Antibody Fv variants against bacterial 7,8-dihydroneopterin aldolase

The target was bacterial 7,8-dihydroneopterin aldolase: MDIVFIKQLQVDTVIGVYDWEKSILQRLLLDLTLTTDNQRAAATDDIGLTLDYAVIAEKVTALITAQPIELIETVAERVAQMLLTDFATSKVEVTVSKPGAVAQALTVGVHIVRSANDIRPPRRSV

The starting Fv, numbered sequentially along each chain, was: VH: QVQLQESGPGLVKPSETLSLTCTVSGFLLDNFGWHWVRQAPGKGLEWLGVIVPNGTAYYNTPFTSRLTISVDTSKNQFSLKLSSVTAADTAVYYCARNPPTAFGHWGQGTLVTVSS VL: EIVLTQSPDFQSVTPKEKVTITCRASQSVSTNLHWYQQKPDQSPKLLIKHASTLESGIPSRFSGSGSGTDFTLTINSLEAEDAATYYCQQAKFPPSTFGQGTKLEIK

Every structure and binding effect described here was predicted by computation, not measured.

With the starting design as the reference, heavy V52T/Y58H sharply lowered predicted affinity. In CDR-H2, heavy Val52 had rested against target Trp20 and Ile24, and heavy Tyr58 against the same isoleucine. The variant could not be placed reliably on the target. More polar side chains plausibly suited this hydrophobic patch poorly, although the two edits could not be judged separately.

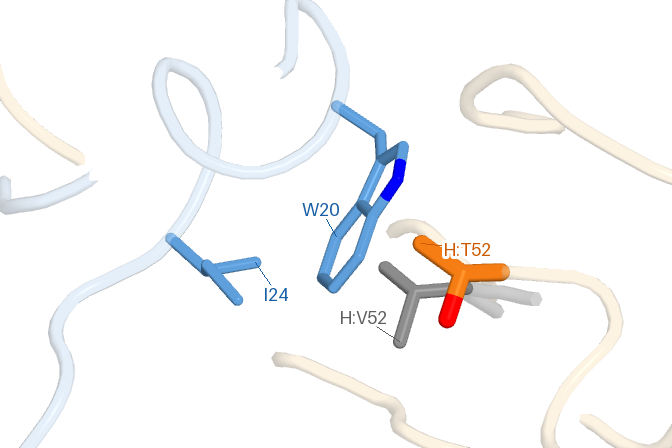
Heavy V52T is overlaid on the reference pose near target Trp20 and Ile24, with the old side chain gray, the new one orange and target residues blue. In every panel, a dashed line is a polar contact in that particular model; the text counts only contacts that most of the models share.

For heavy G33F/Y58L, computed affinity was greatly diminished versus the reference. Heavy Gly33 in CDR-H1 had only grazed target Trp20, and no dependable complex emerged after the edits. A phenyl ring may have lacked room there, while leucine may have covered target Ile24 less well than tyrosine.

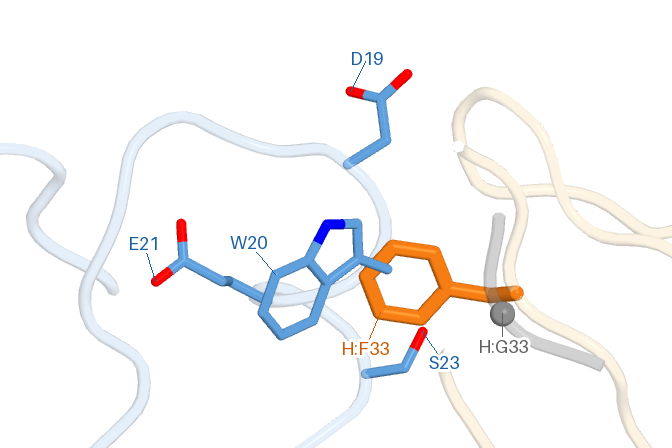
Heavy G33F is overlaid on the reference pose near target Asp19, Trp20, Glu21 and Ser23.

Following heavy G33A/light F93R, the target was expected to be bound far more weakly than by the reference. Light Phe93 in CDR-L3 had lain against target Ala66, Gln67 and Pro68, and the variant's placement was uncertain. A flexible, charged arginine was probably a poor substitute for that ring, though the methyl group added near target Trp20 could also have mattered.

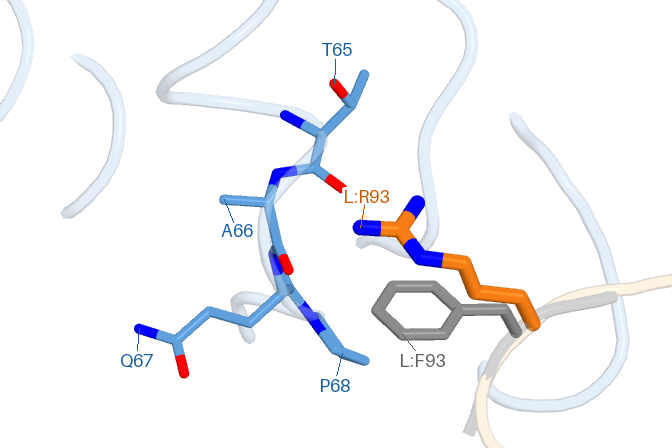
Light F93R is overlaid on the reference pose beside target Thr65 through Pro68.

Light K92R made the Fv bind better than the reference in the prediction. Light Lys92 had contacted target Pro68, whereas arginine reached both Gln67 and Pro68. Its broad guanidinium group presumably offered more packing surface while preserving the positive charge. This design became the reference.

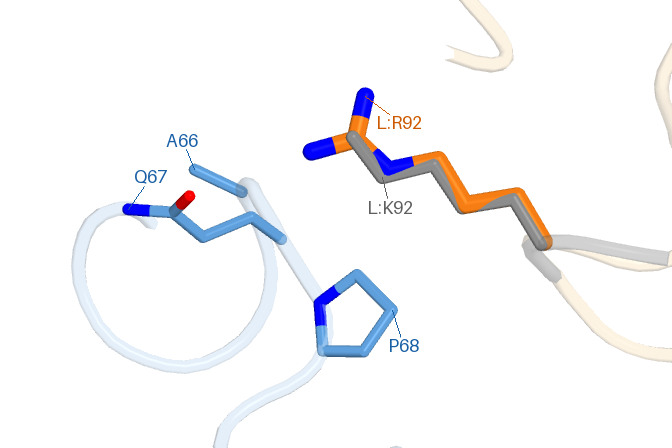
Light K92R is shown with target Ala66, Gln67 and Pro68.

Against that baseline, heavy N98D/light R92L greatly lowered modelled affinity. Heavy Asn98 in CDR-H3 had formed a hydrogen bond with target Ser23. Aspartate introduced a charge and removed the amide donor, while leucine lacked the reach of light Arg92 toward target Gln67 and Pro68. Either could have contributed, but the new contacts could not be reliably assigned.

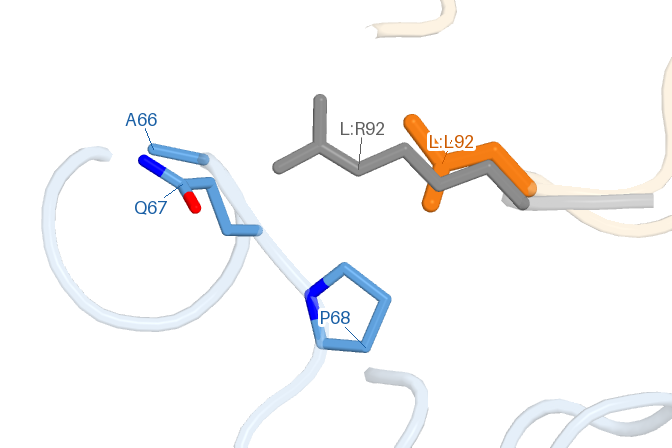
Light R92L is shown with target Ala66, Gln67 and Pro68.

The predicted affinity of heavy P53F/light P94E fell far below that of the reference. Heavy Pro53 had sat against target Trp20, and light Pro94 among target Val14, Ser23, Ile24 and Leu25. No trustworthy binding mode was obtained. Both edits removed a compact, rigid ring, and glutamate probably brought an unfavorable charge into largely nonpolar surroundings.

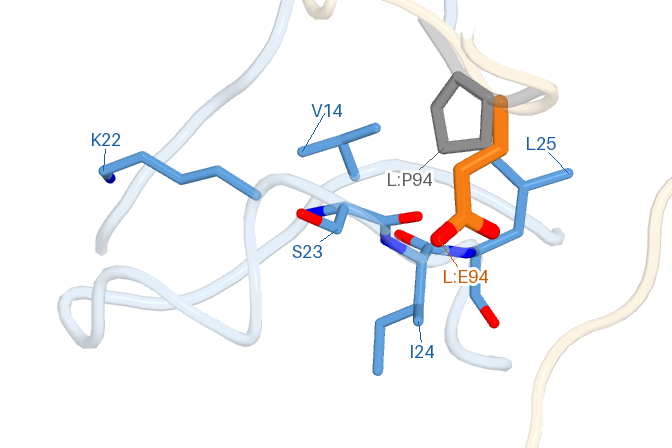
Light P94E is overlaid on the reference pose near target Val14 and Lys22 through Leu25.

After heavy T101G, the target was predicted to be bound much less well than by the reference. Heavy Thr101 in CDR-H3 had leaned on target Lys22, and without its side chain the Fv had no well-defined placement. Lost packing and a more flexible loop were both plausible causes.

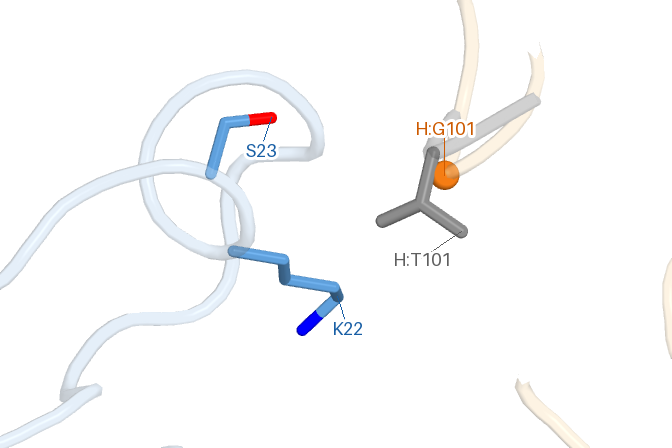
Heavy T101G is overlaid on the reference pose near target Lys22 and Ser23.

Heavy P100E/T101S made the Fv a far better predicted binder than the reference. Heavy Pro100 had packed against target Asp19, whereas Glu100 formed a backbone hydrogen bond to it. Heavy Ser101 only brushed target Lys22. Replacing proline frees a backbone NH and relaxes the loop, which may have mattered more than the new charge, though neither edit was tested alone. Both were carried forward.

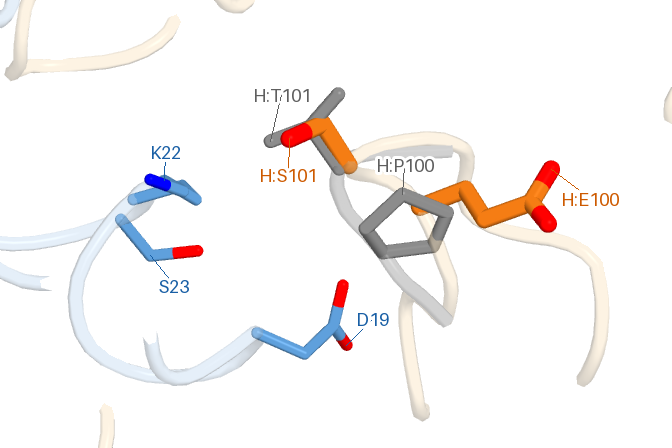
Heavy P100E/T101S is shown with target Asp19, Lys22 and Ser23.

Relative to the updated reference, heavy F32D/S101T raised computed affinity. Heavy Thr101 regained its packing against target Lys22, presumably through the restored methyl group. In CDR-H1, heavy Phe32 had skimmed target Asp19 and Trp20, while Asp32 skimmed only Trp20, so contacts did not reveal its contribution. This design became the reference.

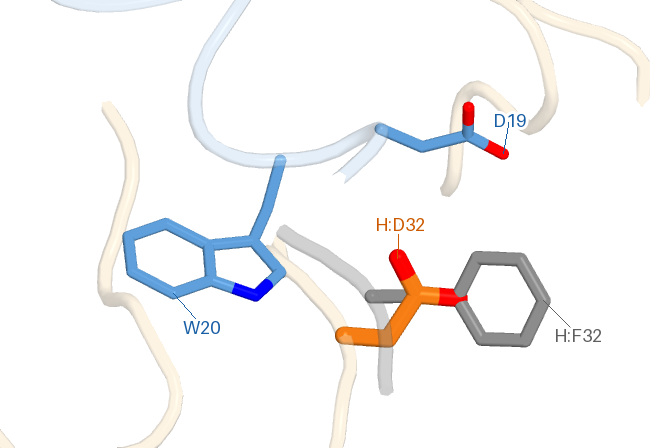
Heavy F32D is shown with target Asp19 and Trp20.

For heavy P53A/light F93G, modelled affinity was much reduced versus the reference. Heavy Ala53 made no consistent target contact, and light Gly93 gave up target Ala66, Gln67 and Pro68 for a faint touch on Val14. The neighbors also shifted. Heavy Tyr58 moved from target Ile24 to Leu25, and light Pro94 lost target Val14. New contacts from heavy Val50 to target Ser23 and heavy Thr56 to target Ile24 apparently did not compensate for the two missing rings.

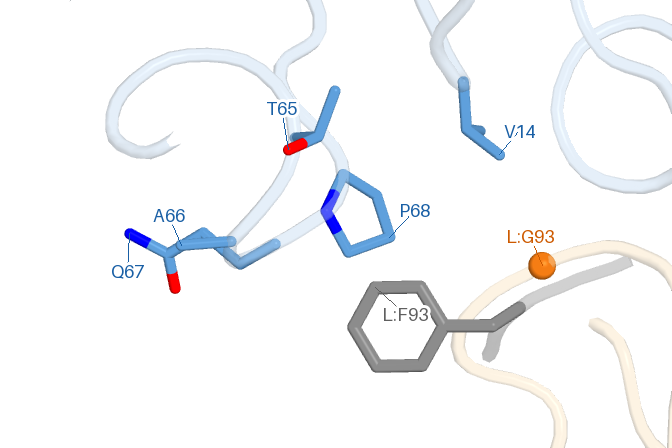
Light F93G is shown with target Val14 and Thr65 through Pro68.

Following heavy N98P, the target was expected to be bound more weakly than by the reference. The hydrogen bond from heavy Asn98 to target Ser23 disappeared, and proline made only marginal contact with target Asp19. Proline has no polar side chain to replace that bond, and it may also have constrained the loop.

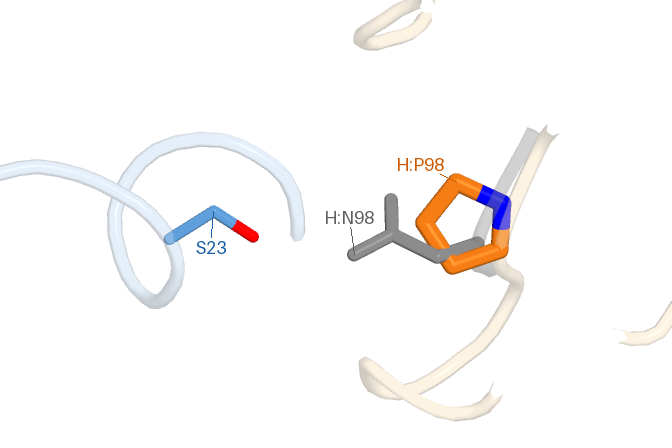
Heavy N98P is shown with target Ser23.

Heavy N31I/Y58I made the Fv bind far worse than the reference in the prediction. Heavy Asn31 had lightly touched target Trp20, whereas Ile31 had no persistent contact. Heavy Ile58 still met target Ile24, as tyrosine had. These modest changes in contact did not explain the size of the loss.

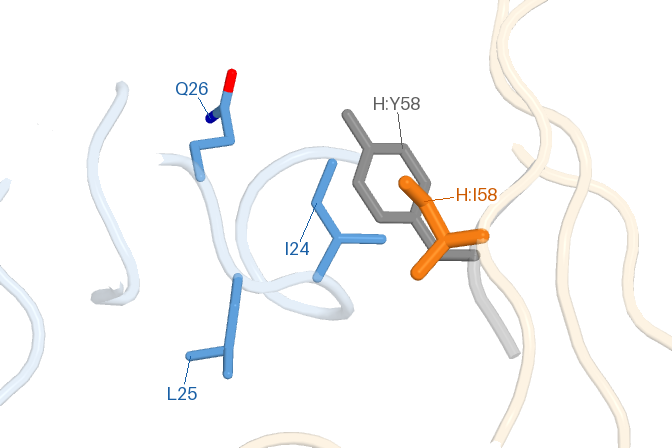
Heavy Y58I is shown with target Ile24, Leu25 and Gln26.

Compared with the reference, heavy P53M/E100Y steeply lowered predicted affinity. The edits replaced the proline lying against target Trp20 and the glutamate whose backbone bonded to target Asp19, and the resulting complex was too uncertain to interpret. A long methionine or a bulky tyrosine may have fitted poorly against this helical stretch.

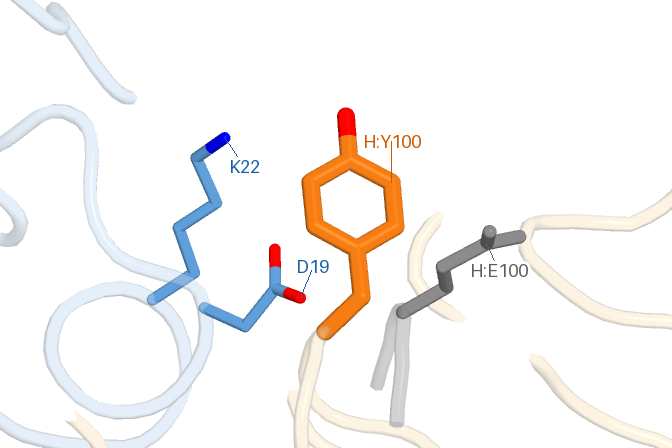
Heavy E100Y is shown with target Asp19 and Lys22.

The computed affinity of heavy Y58T/P99Y was far below that of the reference. Heavy Thr58 kept the contact with target Ile24, and heavy Tyr99, like the proline before it, scarcely reached target Asp19. The contacts left the result unexplained, though a smaller surface at heavy position 58 or an altered CDR-H3 shape could have contributed.

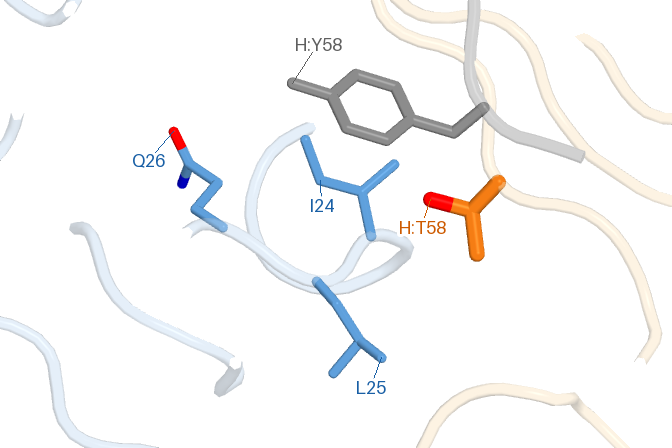
Heavy Y58T is shown with target Ile24, Leu25 and Gln26.

After heavy P53W, the target was predicted to be held much more weakly than by the reference. Unlike the proline that had met target Trp20, heavy Trp53 found no stable partner. Heavy Val52 also lost target Ile24, while heavy Tyr58 gained target Leu25. Since designs with alanine, methionine or phenylalanine here had also fared poorly, proline's shape and rigidity seemed more important than hydrophobicity alone.

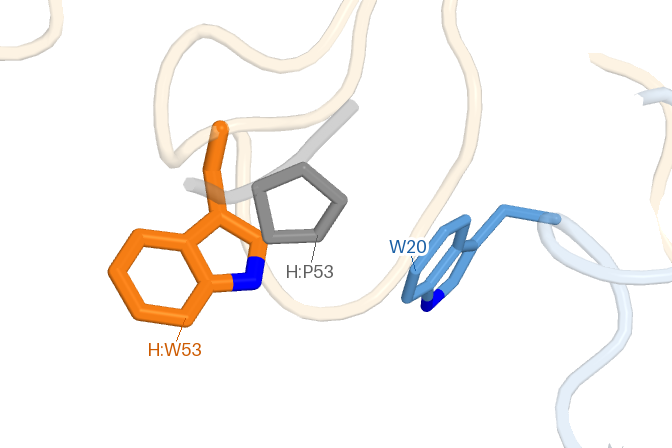
Heavy P53W is shown with target Trp20.

Heavy D32N/T101S made the Fv a weaker predicted binder than the reference. Heavy Asn32 grazed target Trp20 as aspartate had, while heavy Ser101 lost threonine's packing against target Lys22 and only brushed Asp19. That lost packing was a plausible cause, but removal of the charge at heavy position 32 could not be excluded.

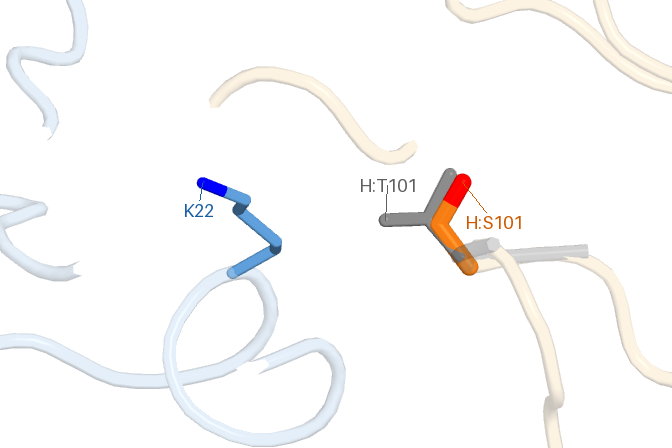
Heavy T101S is shown with target Lys22.

With the reference as the baseline, heavy V52W/light P94F greatly lowered modelled affinity. The Fv adopted a different pose. Heavy Trp52 exchanged valine's contacts with target Trp20 and Ile24 for Val14, Leu25 and a hydrogen bond to the Ser23 backbone. Light Phe94 left proline's site among target Val14, Ser23, Ile24 and Leu25 for Pro68. One or both aromatic side chains were probably too large for the original arrangement.

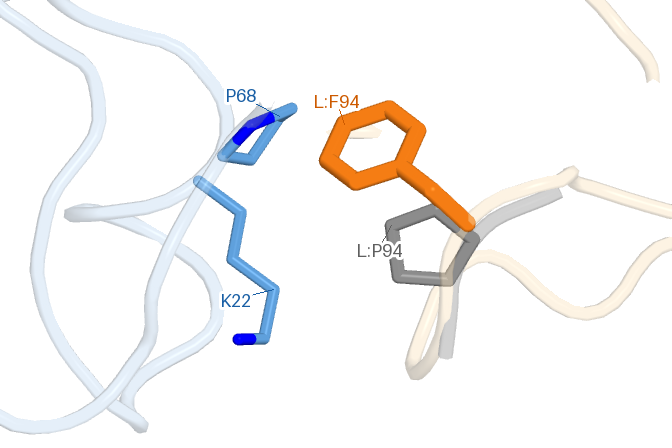
Light P94F is shown near target Lys22 and Pro68, with the reference binder overlaid on the variant's pose.

The best design overall carried heavy F32D/P100E and light K92R, with heavy Thr101 as at the start. It was predicted to bind far better than the starting Fv, through a confidently modelled interface. Its sequence was: VH: QVQLQESGPGLVKPSETLSLTCTVSGFLLDNDGWHWVRQAPGKGLEWLGVIVPNGTAYYNTPFTSRLTISVDTSKNQFSLKLSSVTAADTAVYYCARNPETAFGHWGQGTLVTVSS VL: EIVLTQSPDFQSVTPKEKVTITCRASQSVSTNLHWYQQKPDQSPKLLIKHASTLESGIPSRFSGSGSGTDFTLTINSLEAEDAATYYCQQARFPPSTFGQGTKLEIK

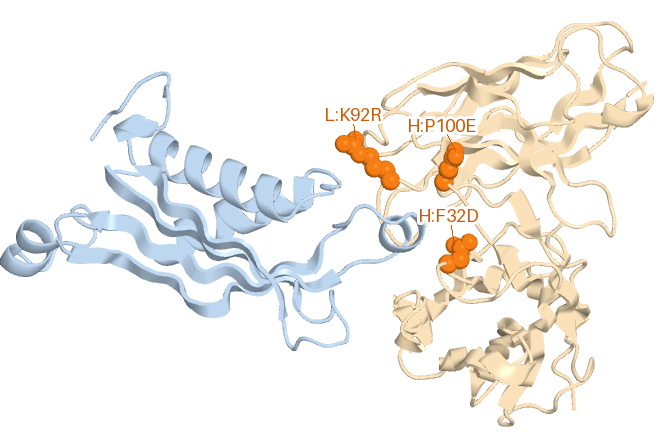
The whole final complex is shown with the target pale blue, the binder pale orange and the side chains of heavy F32D/P100E and light K92R as orange spheres.

Taken together, the predictions favored compact nonpolar side chains against target Val14, Trp20, Ile24 and Leu25, supplied by heavy Val52, heavy Pro53 and light Pro94, with aromatic heavy Tyr58 alongside. Around target Gln67 and Pro68 they favored the broad surfaces of light Arg92 and Phe93. The polar helical residues were best served by CDR-H3, with the amide-bearing heavy Asn98 bonded to target Ser23, the heavy Glu100 backbone bonded to target Asp19, and branched heavy Thr101 against target Lys22. Heavy Asp32 lay at the margin, and its own effect was unresolved.

Single edits argued against tryptophan at heavy position 53, proline at heavy 98 and glycine at heavy 101. Paired edits suggested, less directly, avoiding replacement of heavy Tyr58 or light Phe93, enlargement of heavy Gly33, polarity or bulk at heavy 52, and charge or bulk at light 94.